Refining a minibinder against a Bacteroides C_GCAxxG_C_C family protein

The target is a C_GCAxxG_C_C family protein from an unclassified Bacteroides, possibly a single domain of it: MSKDAAHKLFTTGLNCAQSVLAAKSDLTGLSVTDSLKIATGFGAGMAKMQQICGAVTGAYMVIGALHGRVNPDDEASRDKTYGLIGAFNRRFIELHGSLNCRELLGVDLQSEEGVEEADREGYFQSKCAKFVEDAEKIIDEILK

The starting binder is an 80-residue miniprotein: MTKFEEYYEKAKKAIEEGLPQEGLVQIIFLIIEYDDGEVDKPEALKALEEIRDLMLKNHPQYKNAKMFKVAEEKIKELKQ

Modelled complex:
Amino acid sequence: MSKDAAHKLFTTGLNCAQSVLAAKSDLTGLSVTDSLKIATGFGAGMAKMQQICGAVTGAYMVIGALHGRVNPDDEASRDKTYGLIGAFNRRFIELHGSLNCRELLGVDLQSEEGVEEADREGYFQSKCAKFVEDAEKIIDEILK
Amino acid sequence: MTKFEEYYEKAKKAIEEGLPQEGLVQIIFLIIEYDDGEVDKPEALKALEEIRDLMLKNHPQYKNAKMFKVAEEKIKELKQ
Repeated sequence: MSKDAAHKLFTTGLNCAQSVLAAKSDLTGLSVTDSLKIATGFGAGMAKMQQICGAVTGAYMVIGALHGRVNPDDEASRDKTYGLIGAFNRRFIELHGSLNCRELLGVDLQSEEGVEEADREGYFQSKCAKFVEDAEKIIDEILK
Repeated sequence: MTKFEEYYEKAKKAIEEGLPQEGLVQIIFLIIEYDDGEVDKPEALKALEEIRDLMLKNHPQYKNAKMFKVAEEKIKELKQ
């Protein structure tokens, strides 16, 4: 899978989390269909609650699919997954200042005024597309 | 089998089996392989036109889907 896949998927209509997870379907071994279904609810910072950004939770899902714990006694897998997520979080915060959708966008998507401003200013195409692109790049860097 | 050939077969299978959205994502992967230089222009154009026609035949309700329009614009670009 080439670089930029998540960005291209996002610009064609998938949400941030769907785009990041589905772009890595060859790597994770999850089908595209399953990736799209699993990631759906994480758009707009967890179903428009504007909590953790979908590009960030999409990255967690990729990391978990590769390194996640299956056996509850496997502390090494848990610790590795937490470590990779910590590394992801630090790099994303360095670039963008937050993991939180509301803070990243600066508008309230639960309000009509906030949605209208986001659409008018093109925040999804400018800000969110960049978050998706950077999330994919960070994933590729930390998973080397 | 190349990754381009694999994505082509996955797209065709998904469209024929009633999974048009899966097929559309595989089409995006086809476009990425061409853009990365992994397949030549005539082969990419032939594959994209075949998949576009298959999508319209099996799932005509997707003719206005944004991701399908991306594929149509790529075909237009490659014919120029």

The site lies near the target's N-terminus. Its helical parts contribute A5, K8, L9, T11, T12, A22, A23, S25, D26, V32 and T33, while M1, K3, L14 and S31 sit in loops. All structures here are models, so every effect on binding is a prediction, not a measurement. Each variant is built on the current lead and compared with it. The first lead is the starting design, which the modeling cannot place reliably on the target.

The first variant, I28->S in the binder's second helix, is predicted to weaken binding. It trades a branched hydrophobic side chain for a small polar one. Neither version has a dependable binding position, so no specific contact can be blamed, and I28 stays.

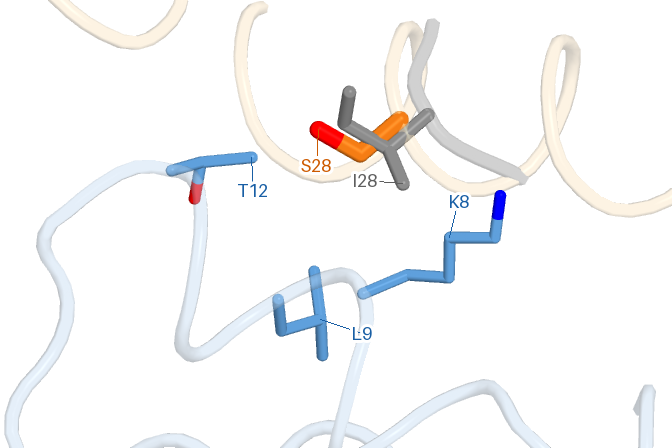
I28->S near target K8, L9 and T12, with the old side chain in gray, the new one in orange and target residues in blue. Dashes in these pictures mark polar contacts in a single prediction; the text counts only contacts that most of the models share.

V39->G, in a binder loop, scores about level with the current lead. Glycine removes the side chain and gives the backbone more freedom, but the binder's placement is as uncertain as before. The change is not kept.

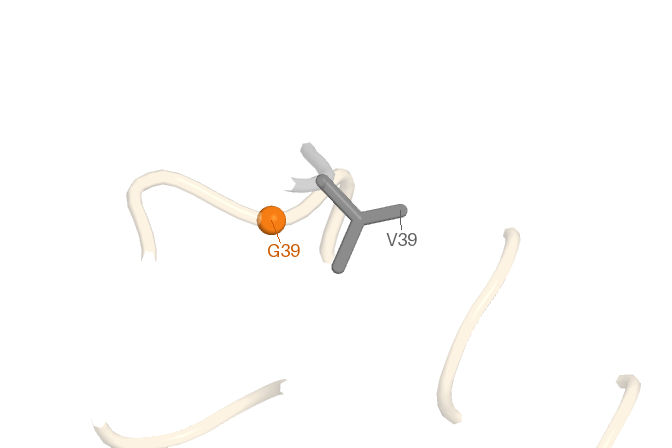
V39->G, with no target residue near enough to be drawn.

D36->E, in the second helix, is favored by the calculation. The binder now takes up a credible position, in which E36 rests against target K3 and hydrogen bonds to its backbone. Glutamate carries the same charge as aspartate but is one methylene longer and generally better suited to a helix, and either property might help. This variant becomes the current lead.

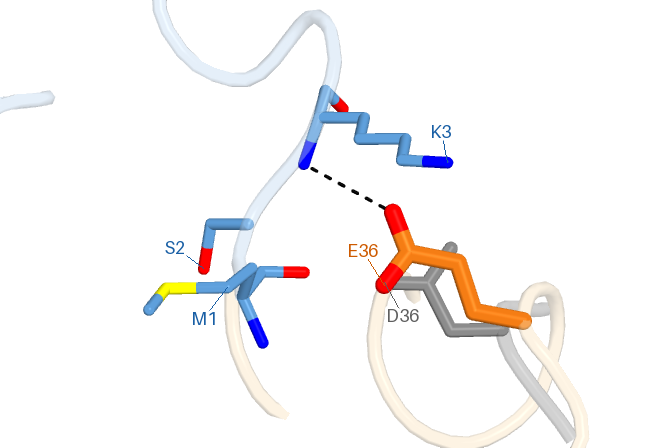
D36->E beside target M1, S2 and K3.

Q26->Y, in the same helix, is predicted to boost binding substantially. The binder's glutamine only grazes target V32, whereas tyrosine packs against it. An aromatic ring offers a broad, fairly rigid surface to valine's methyl groups, and better burial of that hydrophobic residue is a likely source of the gain. Y26 joins E36 in the current lead.

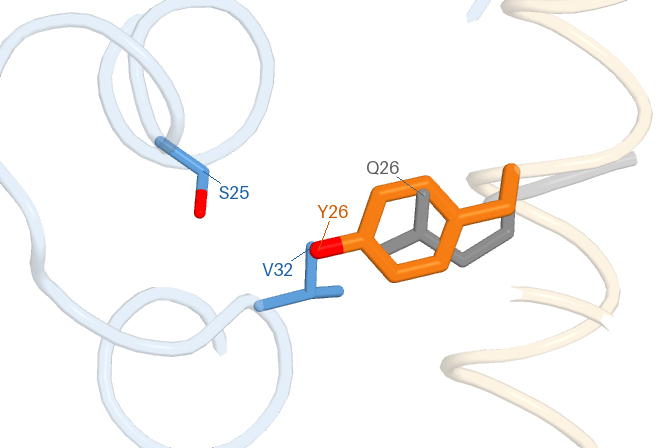
Q26->Y with target S25 and V32.

For K66->H, in the binder's fourth helix, the predicted effect is strongly negative. Both side chains lie against target T12. Elsewhere, binder V70 gains contact with T12 and binder I32 loses contact with target S2. These shifts hardly account for so large a drop, though a short, mostly neutral ring may be a poor substitute for lysine's long, flexible, charged chain. K66 is retained.

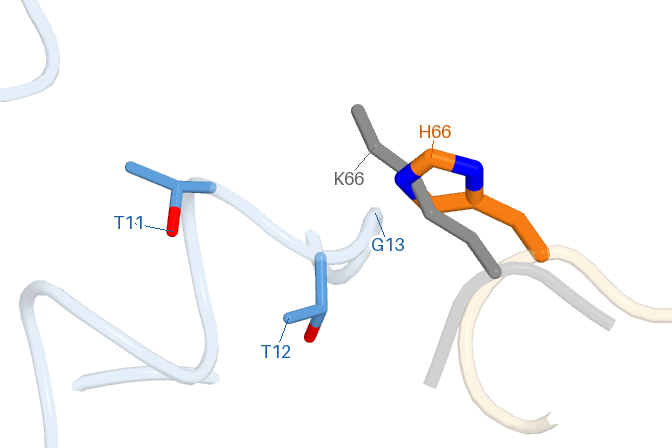
K66->H next to target T11, T12 and G13.

F29->I, in the second helix, scores far below the current lead. Phenylalanine sits against target L9 and A23, while isoleucine reaches neither and meets target M1 instead. Binder I28 picks up target T12, but binder V25 leaves target L9 and binder E22 loses its hydrogen bond to the backbone of target T33. The unfavorable closeness of binder E6 to target D26 also ends. Such widespread movement suggests that the ring helps seat the whole helix, a job for which hydrophobicity alone is not enough. F29 stays.

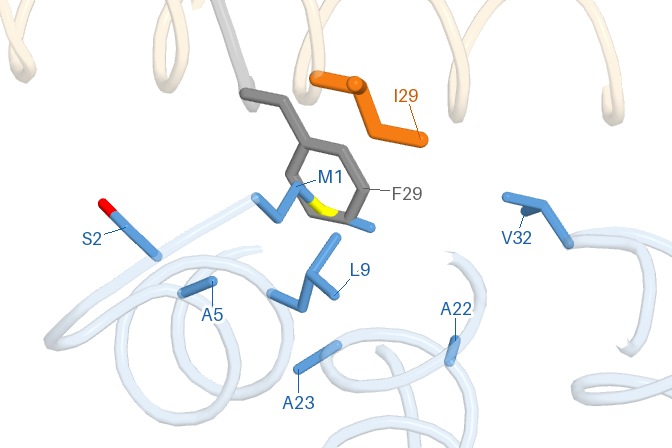
F29->I among target M1, S2, A5, L9, A22, A23 and V32.

E33->H, one helical turn further along, is disfavored by the calculation. The binder's glutamate just brushes target S2, and histidine makes no consistent contact. Losing so light a touch explains little, although the loss of negative charge could play a part. The lead is unchanged.

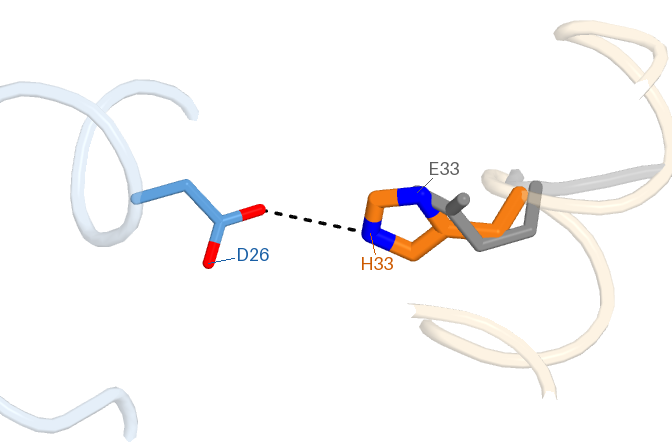
E33->H with target D26, the old binder overlaid on the new pose.

K3->V, in the binder's first helix, leaves predicted binding about the same. The lysine forms a salt bridge with target D26, which valine cannot replace. However, binder E6 also ceases to sit near D26, so an attraction and a repulsion disappear together and may roughly cancel. The lead keeps its lysine.

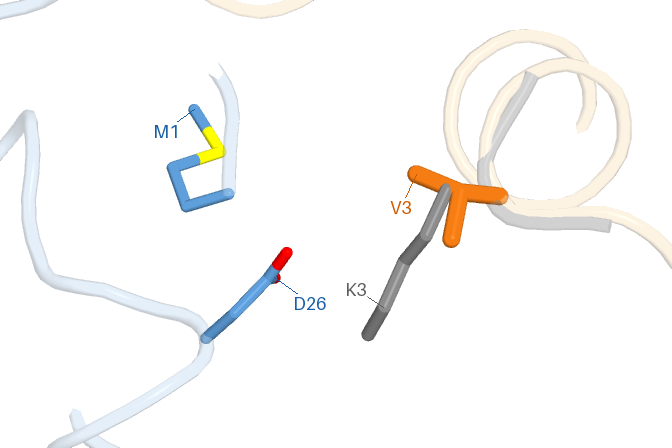
K3->V near target M1 and D26.

The predicted effect of I32->G, in the second helix, is neutral. Isoleucine lies against target S2, A5 and K8, while glycine only skims S2 and K8. Meanwhile, binder E33 gains hydrogen bonds to the backbone of target M1 and S2, and binder D35 forms a salt bridge with target K8. These polar contacts plausibly make up for the lost packing, showing how neighbors can mask what a side chain contributes. The change is not adopted.

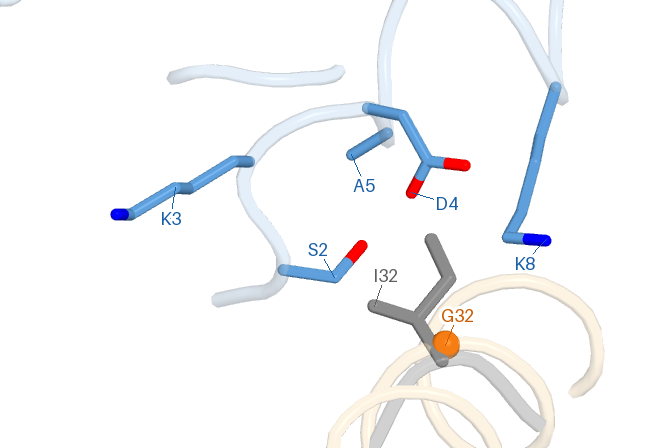
I32->G facing target S2, K3, D4, A5 and K8.

M67->I, in the fourth helix, is predicted to diminish binding sharply. Methionine spans target L9, T12 and L14, but isoleucine keeps only T12. The two are similar in volume, yet methionine is long and flexible while isoleucine branches close to the backbone. Reach seems to be what the target's leucines require, and M67 remains.

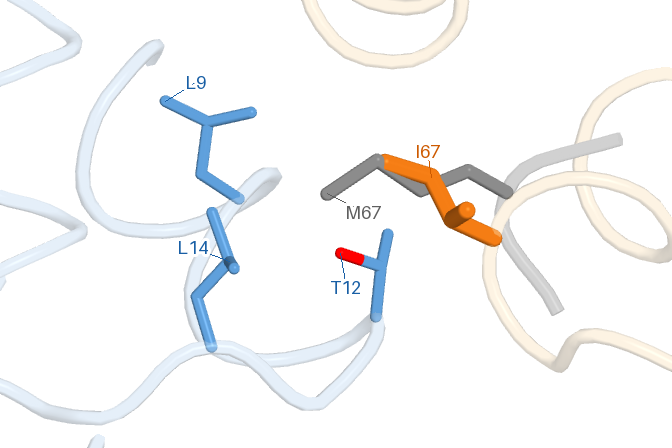
M67->I with target L9, T12 and L14.

D35->G, in the second helix, is heavily disfavored by the calculation. Neither residue holds a lasting contact with the target, so the contacts offer no explanation. Glycine might loosen this part of the helix, or the aspartate's charge might matter at a distance. D35 is kept.

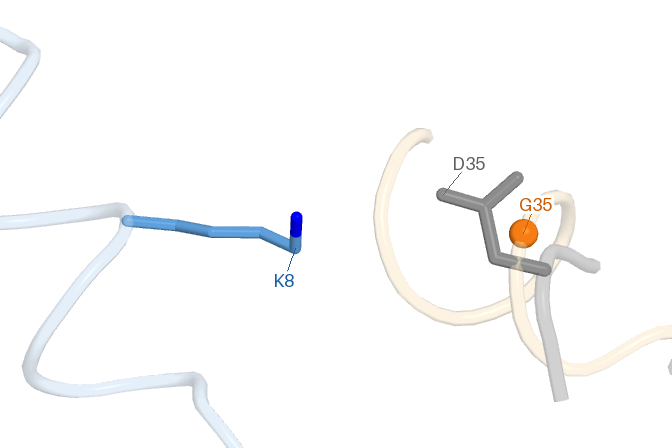
D35->G near target K8.

Y26->W scores below the current lead. Tryptophan packs against target V32 just as tyrosine does, so its larger ring system finds no new partner. Read alongside the glutamine result, this suggests that binder position 26 benefits from an aromatic ring, with tyrosine's size or hydroxyl giving the better fit. Tyrosine stays.

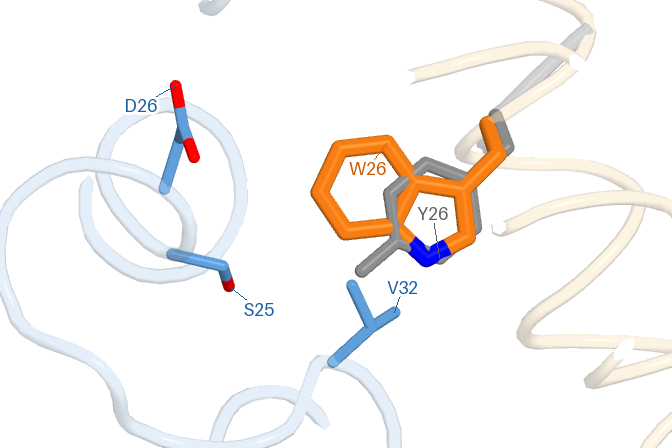
Y26->W beside target S25, D26 and V32.

E22->A, in the second helix, is predicted to weaken binding greatly. The binder's glutamate lies along target V32 and hydrogen bonds to both the backbone and the side chain of target T33. Alanine preserves the V32 contact but has no polar group to offer T33. A new contact between binder V70 and target T12 does not appear to compensate. The hydrogen bonds are the probable source of glutamate's value, and E22 is retained.

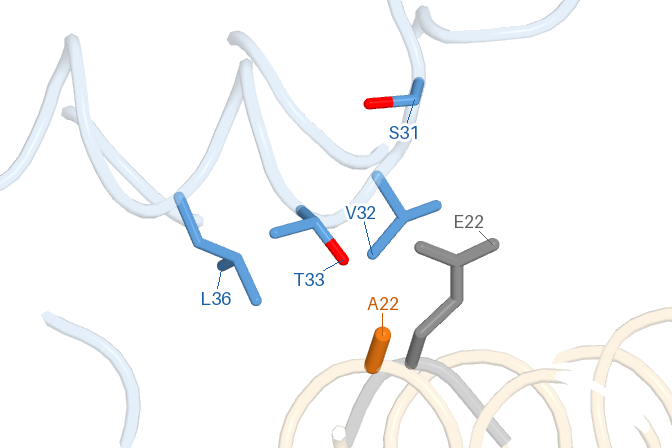
E22->A with target S31, V32, T33 and L36.

E33->D makes little difference to predicted binding. Like glutamate, aspartate is only in glancing contact with target S2. Since histidine fares worse at this binder position, charge may matter more than length. The lead keeps E33.

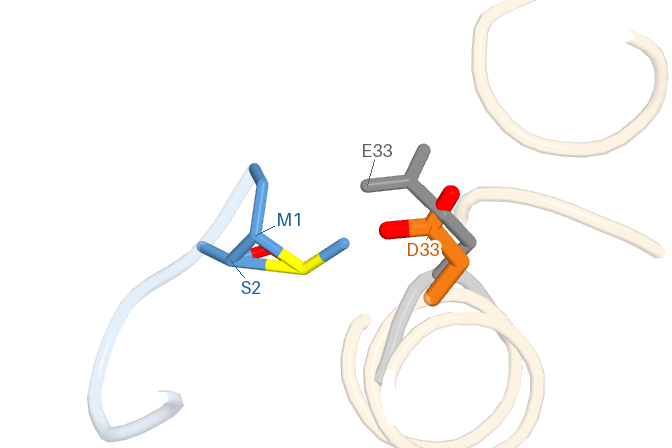
E33->D next to target M1 and S2.

With E22->F, the predicted effect is large and negative. The model can no longer place the binder with confidence. Phenylalanine cannot reproduce glutamate's hydrogen bonds to target T33, and its bulk may also crowd the interface. The change is discarded.

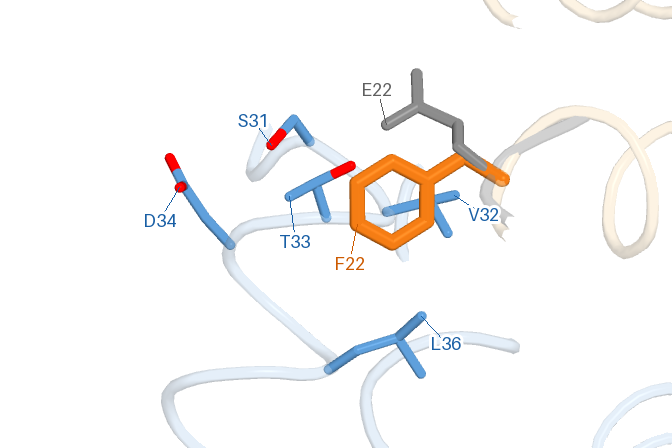
E22->F with target S31, V32, T33, D34 and L36, the variant superimposed on the earlier design's pose.

Q21->M + A65->K is predicted to strengthen binding. In the binder's second helix, Q21 lightly touches target L14 and L36, and M21 lightly touches only L14. Binder position 65, in a loop, has no persistent target contact as either alanine or lysine. Methionine is a chemically reasonable neighbor for leucine, but these contacts do not explain the gain, and neither change can be credited alone. Both enter the current lead.

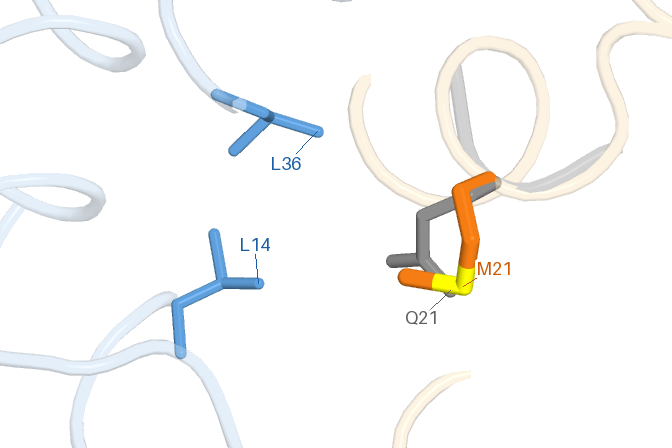
Q21->M near target L14 and L36.

E22->Y scores well below this new lead, by a wide margin. Glutamate's hold on target V32 and T33 gives way to a complex with no reliable arrangement. Tyrosine can hydrogen bond, but its hydroxyl sits at the end of a bulky ring and is no stand-in for a carboxylate. The results with alanine, phenylalanine and tyrosine all fit a need for glutamate's particular pairing with T33. E22 stays.

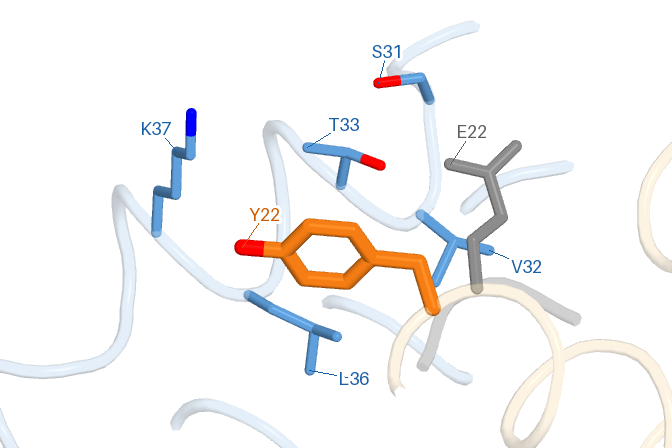
E22->Y with target S31, V32, T33, L36 and K37.

I51->V, in the binder's third helix, has no clear predicted effect. Neither side chain engages the target consistently, and the binder appears to tolerate the loss of a methyl group here. The change is left out.

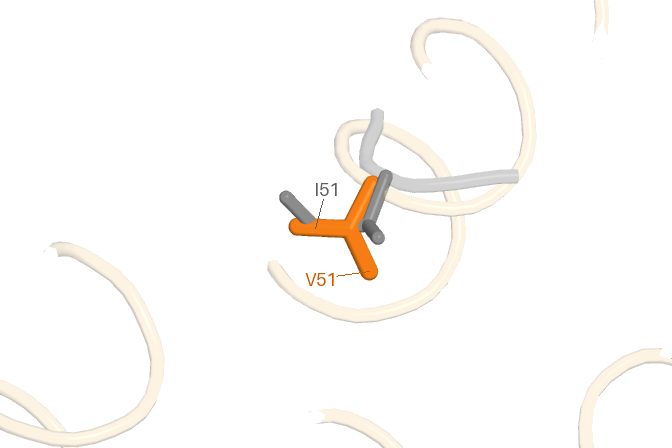
I51->V, with no target residue close enough to show.

H59->Q, in a binder loop, scores on a par with the current lead. One polar residue replaces another at a position without sustained target contact, and H59 is kept.

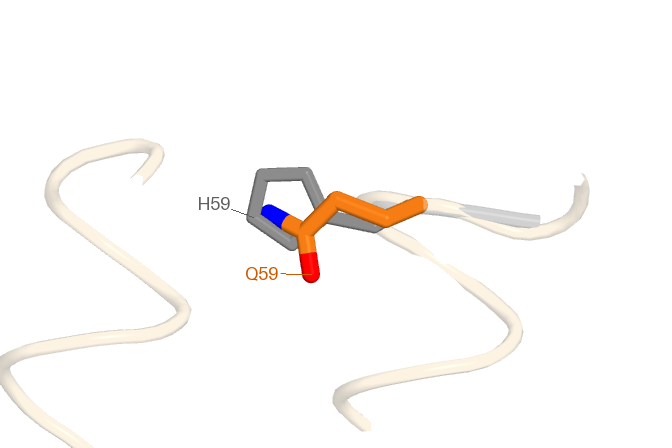
H59->Q, with no target residue within drawing range.

The best design overall carries Q21->M + Q26->Y + D36->E + A65->K. It scores far above the starting design and has a confidently modeled interface, although the early contact between binder E36 and target K3 is not among its steady contacts.

Its sequence is: MTKFEEYYEKAKKAIEEGLPMEGLVYIIFLIIEYDEGEVDKPEALKALEEIRDLMLKNHPQYKNKKMFKVAEEKIKELKQ

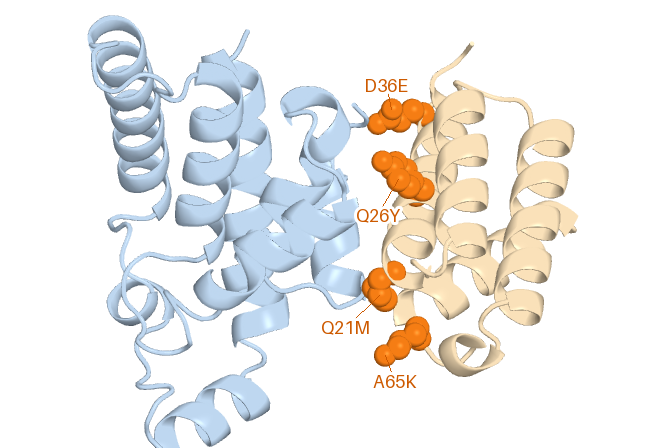
The whole final complex, with the target in pale blue, the binder in pale orange and the side chains that differ from the start as orange spheres.

Against this target, the predictions favor a binder whose second helix pairs hydrophobic packing with a polar anchor. Position 22 calls for glutamate, to hydrogen bond with target T33. Position 26 does best with tyrosine against target V32, and position 29 prefers phenylalanine against target A23. Binder V25, I28 and I32 extend the packing across target A5, K8, L9 and V32, though I32 can be lost at little predicted cost. From the fourth helix, the models favor a long, flexible methionine at 67 to cover target L9, T12 and L14, and lysine at 66, which in the best design rests on target T12 and hydrogen bonds to the backbone of target T11.

The first helix addresses target D26, with salt bridges from binder K3 and K10 and a hydrogen bond and packing from Y7. Binder E6 brings a like charge close to D26. Of these, only K3 is varied, and it appears dispensable. The calculations also favor acidic residues at binder positions 33, 35 and 36, and the M21 and K65 pair, despite few direct contacts. They advise against alanine or aromatic rings at 22, tryptophan at 26, isoleucine at 29 or 67, histidine at 33 or 66, glycine at 35 and, on the less certain evidence of an unplaced binder, serine at 28.